The surface this binder covered was mostly helical, a run of hydrophobic side chains broken by polar groups and bordered by loops. It belonged to a TdeIII family type II restriction endonuclease from Gammaproteobacteria. All structures and binding effects here were inferred by computation, not observed in experiments.

Target sequence: MTLLDIKVKEQLKKILKLDSRIDDKLSDILNGDVSPYFLSLMGLEITLIAKVSHSLSTTFGMSFYEQVCEILAEEAGYKVARQHKILGEVSREVNEYLQDTLDRKGYVPNREEEIKKIVELAGTGTEIEHPDSTADVFITKPDGTEIYIDITTVKPNKKEFRTMKRKLLTWTAMRLSVKPDAKVQAYIAIPYNPESGDYTRFSDCYDRADLLVEDELWELVSAGKYNSNRIQEVFKSLNKEVTEKVKNKLDEALKR

Starting 64-residue minibinder: MKKLTKKEIRKIVEKQMKKRPEVVKKLGEEEFKKEFSKAMLDLLDQPREQGQIFMWNALMEVLG

This is the structural model for those sequences.
């Protein structure tokens, strides 16, 4: 295992919190926070695992992928921040452009054309906070390129993609209103590709260049030194420990 | 995530039927197999995050 693998593994172990998570979900079952039909049908073992799995989904969606991006970017020598607030304003002209264009029937998203338009229409603004102006990950490369990442960890629905697409362009407009010569790259990141082959879900809502799918994300933030296979190997390296903890907790619970 | 074969699913369901004779008596064998298999397959199809897949793989090892 490399140094990066060890750092990612230690972060994964912090996030898993298996002992407390299992105990909390057992308590929820005992207190009746569970479908009585599901518990009767599936039994304690399967019900517990389902509730723990659901709890982990929230944790991964909220923090783990951001934290891995931070670790990788730091080790690549990049400046990085999580939950970075973007300051600036969106001109009336940009707002009208986004509204009239993104929701227009038959519009085909085109990242290059959209950015060019925002550069033309961005006004001069002040450093003002705006709702939804927080990037999950912000990276500054040595050449001054600014990378803003909105991470999604679930299969986004169509409305979610439309919201994220507008958000990328809004962030770009805000930043350029404060620093017109900023080199801004904003992305939607999908850390794990559930599809066979290229990612195609709701592709009419974005330009493919708006996305960082799986290795596109990991290789970008790590300057090519990390990828999804390494992350999967980290998960596999914990499998025996996780299995033993789950089995022991279930055995203890079943003695009741 | 490792996909379960129909043979593997059947073995798990039959093992679980033996653990829950009261539920099987109440529902009947065919209804238990139907409801349990549906619920288990729904659980297998839900994970979209690597952490959920990781946890589901650990479940399969615990169940045998």
């Amino acid at each position: 295992m490399t140094l990066l693998d060890i750092k990612v593994k230690e972060q994964l172990k912090k996030i898993l919190k298996l002992d407390s998570r299992i105990d909390d979900k057992l308590s929820d079952i005992l207190n009746g926070d569970v479908s009585p039909y599901f518990l009767s049908l599936m039994g304690l073992e399967i019900t517990l695992i389902a509730k723990v799995s659901h709890s982990l989904s929230t944790t991964f969606g909220m923090s783990f992928y951001e934290q891995v991006c931070e670790i990788l970017a730091e080790e690549a020598g990049y400046k990085v921040a999580r939950q970075h607030k973007i300051l600036g304003e969106v001109s009336r002209e940009v707002n009208e452009y986004l509204q009239d264009t993104l929701d227009r029937k038959g519009y085909v998203p085109n990242r290059e054309e959209e950015i060019k338009k925002i550069v033309e229409l961005a006004g001069t603004g002040t450093e003002i906070e705006h709702p939804d102006s927080t990037a999950d990950v912000f990276i500054t490369k040595p050449d001054g390129t600014e990378i803003y990442i909105d991470i999604t960890t679930v299969k986004p629905n169509k409305k979610e993609f439309r919201t994220m697409k507008r958000k990328l362009l809004t962030w770009t407009a805000m930043r350029l209103s404060v620093k017109p010569d900023a080199k801004v790259q904003a992305y939607i990141a999908i850390p794990y590709n559930p599809e066979s082959g290229d990612y195609t879900r709701f592709s009419d809502c974005y330009d493919r260049a708006d996305l960082l799918v799986e290795d596109e994300l990991w290789e970008l933030v790590s300057a090519g030194k990390y990828n999804s296979n390494r992350i999967q190997e980290v998960f596999k390296s914990l499998n025996k420990e996780v299995t033993e903890k789950v089995k022991n907790k279930l055995d203890e619970a079943l003695k009741r | 995530m490792k996909k379960l074969t129909k043979k593997e699913i059947r073995k798990i369901v039959e093992k679980q039927m033996k653990k829950r004779p009261e539920v099987v008596k109440k529902l009947g064998e065919e209804e238990f197999k139907k409801e349990f298999s549906k619920a288990m397959l729904d659980l297998l199809d839900q994970p979209r995050e690597q952490g959920q897949i990781f946890m589901w793989n650990a479940l399969m090892e615990v169940l045998g």

The binder's third helix laid F32, F36 and A39 against the target's L41/M42 patch. Its fourth helix set M55 against target V52, S53 and L56, and F54 against target F235, L238, N239 and V242. Each step below was made on, and compared with, the best design so far, called the baseline.

Step 1 combined E35D in helix 3 with I53R in helix 4, and predicted affinity stayed about level. The shorter aspartate kept the hydrogen bond to target Y37 and the contact with target L41. Arginine only grazed target Y192, where isoleucine had packed, which suggested that this packing was dispensable. Neither replacement was kept.

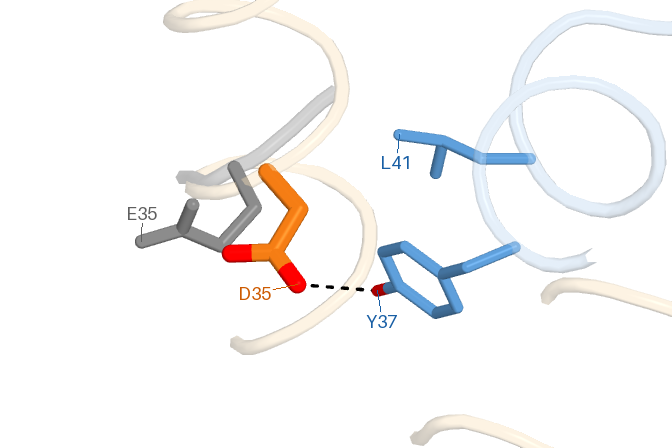
E35D beside target Y37 and L41, with the old side chain gray, the new one orange and target residues blue. The close-ups each come from a single predicted structure, whose polar contacts are dashed; the text follows the consensus of the predictions, so the two can differ.

Step 2 made P47I and R48T in helix 3, and the pair came out far ahead in the prediction. Proline had made no consistent contact, whereas isoleucine rested on target S53. Threonine removed a positive charge that had sat near target K155, and its backbone hydrogen-bonded to target Y192. Binder Q52 also gained a bond to the backbone of target S53. Better packing, a freer backbone or less repulsion could each have contributed. This became the baseline.

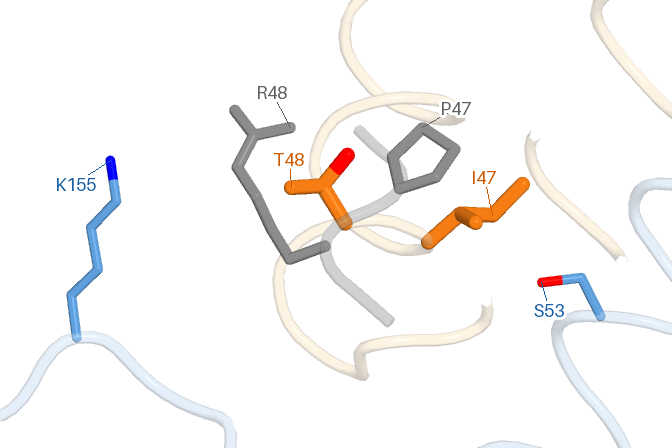
P47I and R48T with target S53 and K155.

Step 3, Q50S in helix 3, was computed to be roughly neutral. Serine lay against target S57 as glutamine had, so a long side chain seemed unnecessary there. The baseline kept Q50.

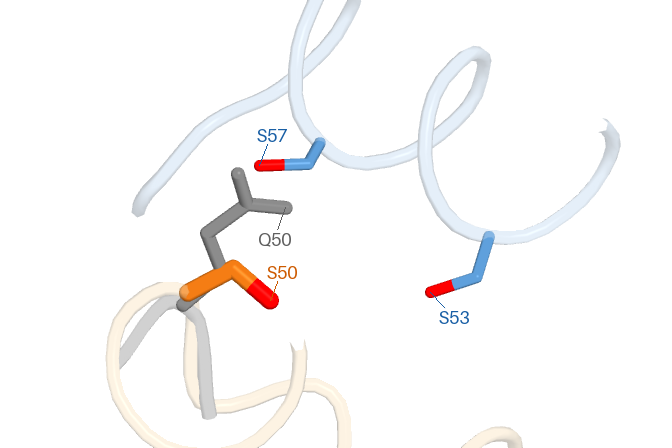
Q50S near target S53 and S57.

Step 4 introduced V62W in helix 4, and predicted affinity fell. Tryptophan retained valine's contacts with target E45 and I49 and also reached T243, V246 and K247. However, binder F36 and L63 both lost their packing against target I46. The bulky ring may have gained its contacts at the expense of a better fit nearby, and valine stayed.

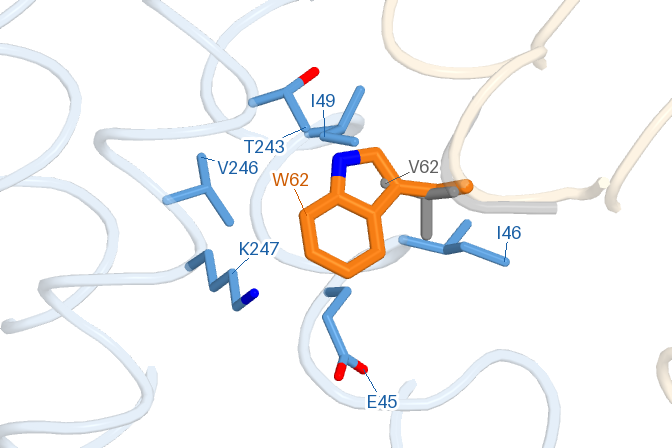
V62W among target E45, I46, I49, T243, V246 and K247.

Step 5 paired F36I with Q50R, both in helix 3, and was computed to be strongly unfavorable. Phenylalanine had covered target L41, M42 and I46, while glutamine had touched target S57. The variant could not be placed reliably, so its contacts offered no explanation. Losing a broad aromatic face or adding a long, charged side chain might have been responsible, and both were dropped.

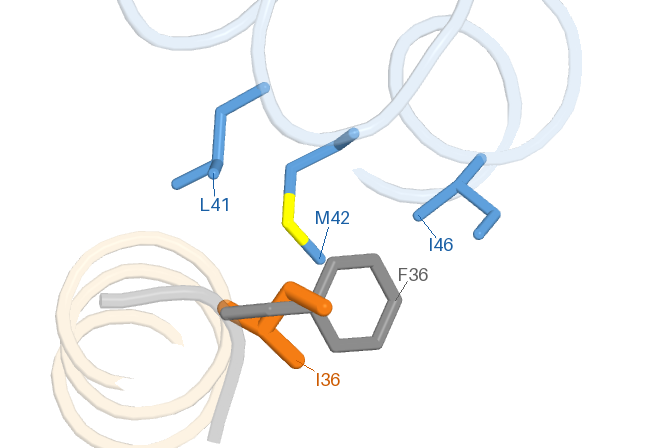
F36I overlaid on the earlier design's pose, with target L41, M42 and I46.

Step 6 tried T48R and E49Q in helix 3, and the prediction was essentially unchanged. Arginine preserved the backbone bond to target Y192, and glutamine, like glutamate, only skimmed target T153, V154 and Y192. Arginine's return at no apparent cost pointed toward P47I as the main contributor in step 2, although E49Q clouded that comparison. The baseline stood.

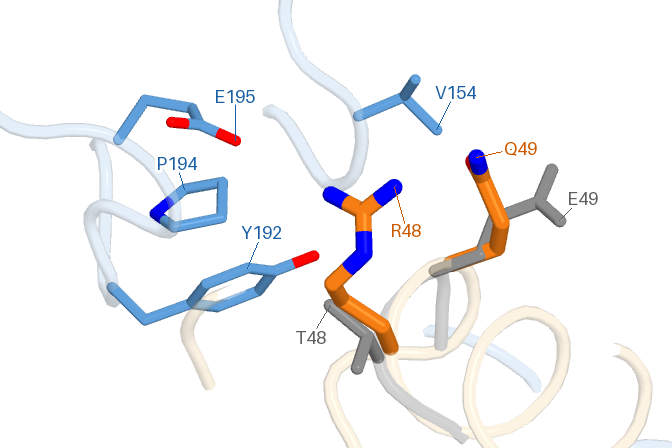
T48R and E49Q with target V154, Y192, P194 and E195.

Step 7 made Q52I in the loop before helix 4 and V62N within that helix, and predicted affinity fell sharply. Glutamine had hydrogen-bonded to both the side chain and backbone of target S53, which an isoleucine side chain cannot do. Asparagine put a polar amide where valine had met target E45 and I49. With no dependable pose, the cause remained uncertain, and the pair was discarded.

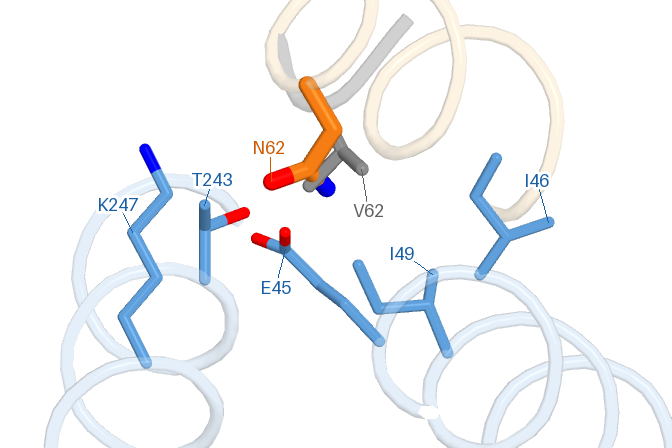
V62N with target E45, I46, I49, T243 and K247.

Step 8 combined E49M in helix 3 with I53S in helix 4, and predicted affinity rose. Methionine packed against target K155, plausibly along the lysine's hydrocarbon stem, whereas glutamate had hardly engaged the target. Serine gave up isoleucine's packing on target Y192 and F235. Binder Q46 and N57 gained hydrogen bonds to target S53 and T243, respectively, while binder T48 and G51 lost their backbone bonds to the target. Neither replacement could be credited alone, and both entered the baseline.

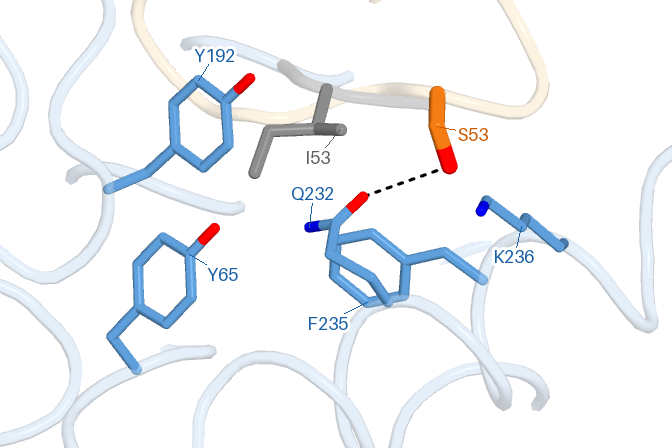
I53S near target Y65, Y192, Q232, F235 and K236.

Step 9 applied T48R alone, and it was computed to be favorable. Threonine had by now only brushed target Y192 and P194. Arginine restored the backbone bond to Y192, lay against P194 and formed a salt bridge with E195 in the same target loop. Given steps 2 and 6, its value probably depended on its surroundings, which now included binder M49 and S53. R48 was carried forward.

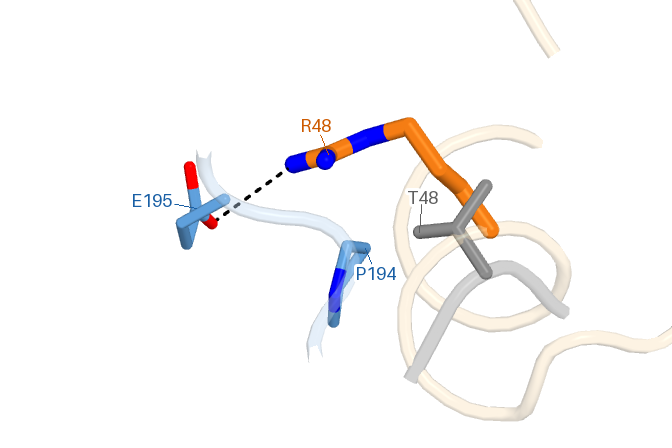
T48R beside target P194 and E195.

Step 10, Q52E in the loop with A58R in helix 4, came out behind in the prediction. Glutamate still bonded to the side chain of target S53 but lost the backbone bond, consistent with its lacking glutamine's amide donor. Arginine, replacing a scarcely engaged alanine, formed a salt bridge with target E45 and touched I49, T243 and K247. Meanwhile, binder N57 lost its bond to target T243, and binder L63 left target I46. The gains apparently did not cover the losses, so the baseline held.

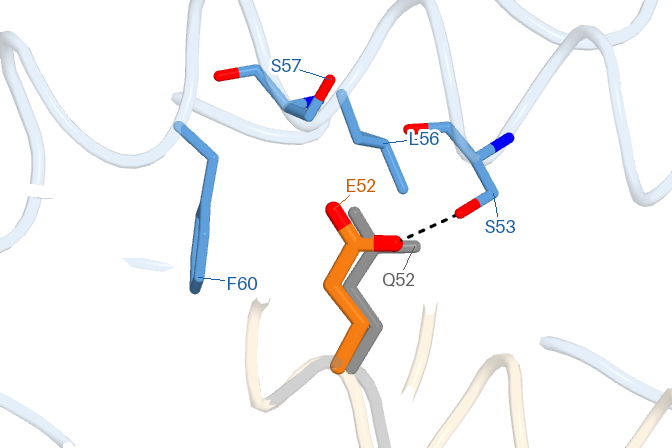
Q52E with target S53, L56, S57 and F60.

Step 11 made R20A in a binder loop and N57H in helix 4, and it came out far behind in the prediction. Arginine had hydrogen-bonded to the backbone of target L41 and M42, a role alanine could not fill. Asparagine had touched target N239 and bonded to T243. No trustworthy pose emerged to show which loss mattered, and neither replacement was retained.

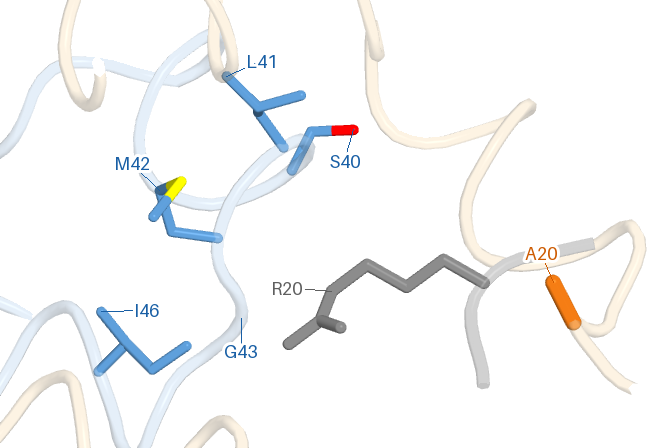
R20A superimposed on the earlier design's pose, with target S40, L41, M42, G43 and I46.

Step 12 joined G51I in the loop to M55Y in helix 4, and predicted affinity fell steeply. Isoleucine reached target Y65 from a spot where glycine had made little contact. Tyrosine kept methionine's contacts with target S53 and L56 but lost I49 and V52. The binder shifted, breaking R48's salt bridge to target E195 and Q52's bond to the target backbone. Extra bulk at either site may have unseated it, and both replacements were rejected.

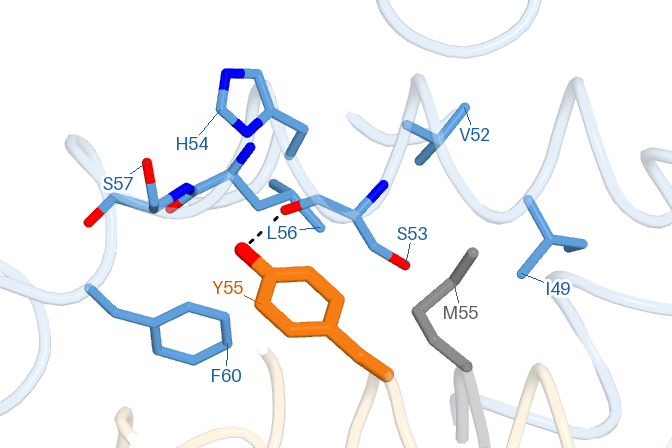
M55Y against target I49, V52, S53, H54, L56, S57 and F60.

Step 13 placed F54R and E61P in helix 4 and was computed to be highly unfavorable. Phenylalanine had nestled among target L16, L56, F235, L238 and V242, and glutamate had leaned on target T243. The variant's placement was too uncertain to interpret, but a charge in that hydrophobic pocket and a proline in the helix were both plausible liabilities. The baseline was unchanged.

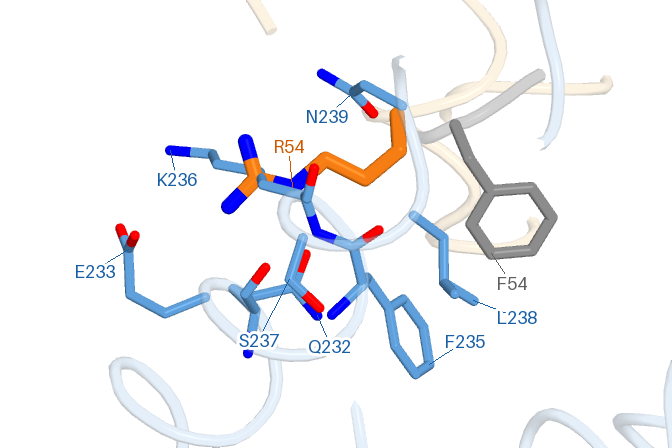
F54R laid onto the earlier design's pose, near target Q232, F235, K236, L238 and N239.

Step 14 tested R20N and F54L, and predicted affinity fell by a large margin. Asparagine made no lasting contact, forfeiting arginine's bonds to the backbone of target L41 and M42. Leucine still met target L238 and V242 and picked up L18 and N239, but lost L16, L56 and F235. Both new side chains may have been too small, though their effects could not be separated. Neither was adopted.

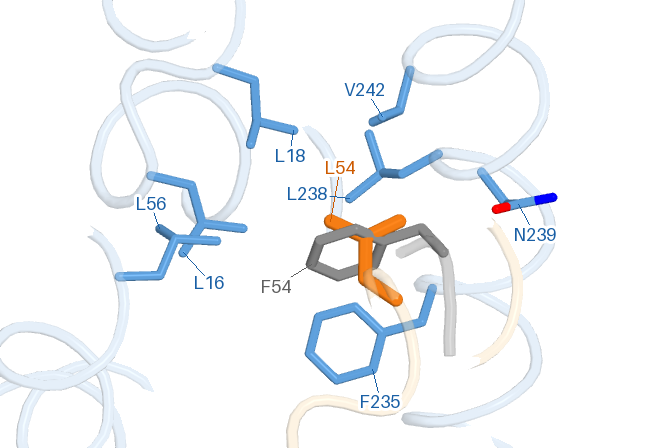
F54L among target L16, L18, L56, F235, L238, N239 and V242.

Step 15 paired I47L in helix 3 with A58V in helix 4 and was computed to be unfavorable. Valine packed against target I49, T243 and V246, where alanine had offered little. Leucine, however, hardly reached target S53, on which isoleucine had rested, and binder Q52 lost its bond to that serine's side chain. Loosening there may have outweighed the added packing, and the pair was set aside.

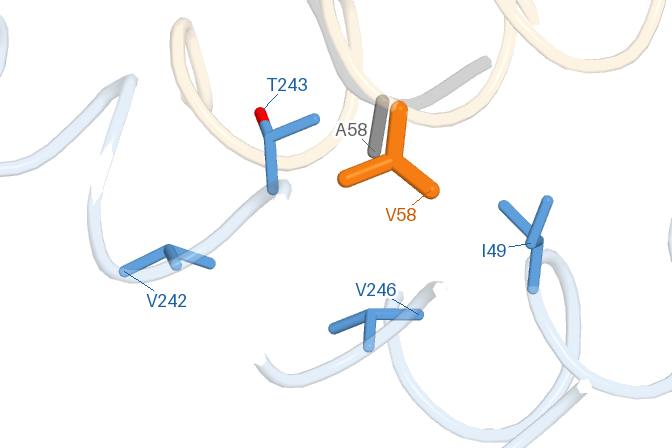
A58V with target I49, V242, T243 and V246.

The best design overall was the baseline from step 9, which came out far ahead of the start in the prediction and had a confidently modelled interface. It carried P47I, E49M and I53S, with position 48 back at its original arginine.

Final sequence: MKKLTKKEIRKIVEKQMKKRPEVVKKLGEEEFKKEFSKAMLDLLDQIRMQGQSFMWNALMEVLG

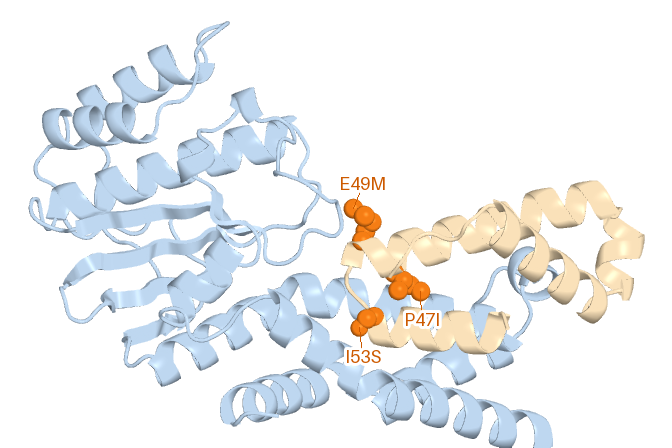
The whole final complex, with the target pale blue, the binder pale orange and side chains that differ from the start as orange spheres.

For this target, the predictions favored a closely fitted hydrophobic face edged by hydrogen bonds. On the binder, that meant aromatic F54 in the pocket around target F235, flexible M55 against target V52 and L56, F36 over target M42 and I46, and compact V62 beside target I49. The preferred polar groups were binder R20, long enough to reach the target backbone, Q52 with its amide at target S53, and N57 at target T243. Isoleucine was favored at binder position 47, and arginine at 48 once binder M49 and S53 were present.

The predictions disfavored tryptophan at binder position 62. Less certainly, because the replacements came in pairs, they argued against shortening binder R20, shrinking or charging F54, removing the Q52 amide, or enlarging G51 and M55. Extra contacts around binder positions 58 and 62 brought no predicted gain in designs that also lost packing on target I46.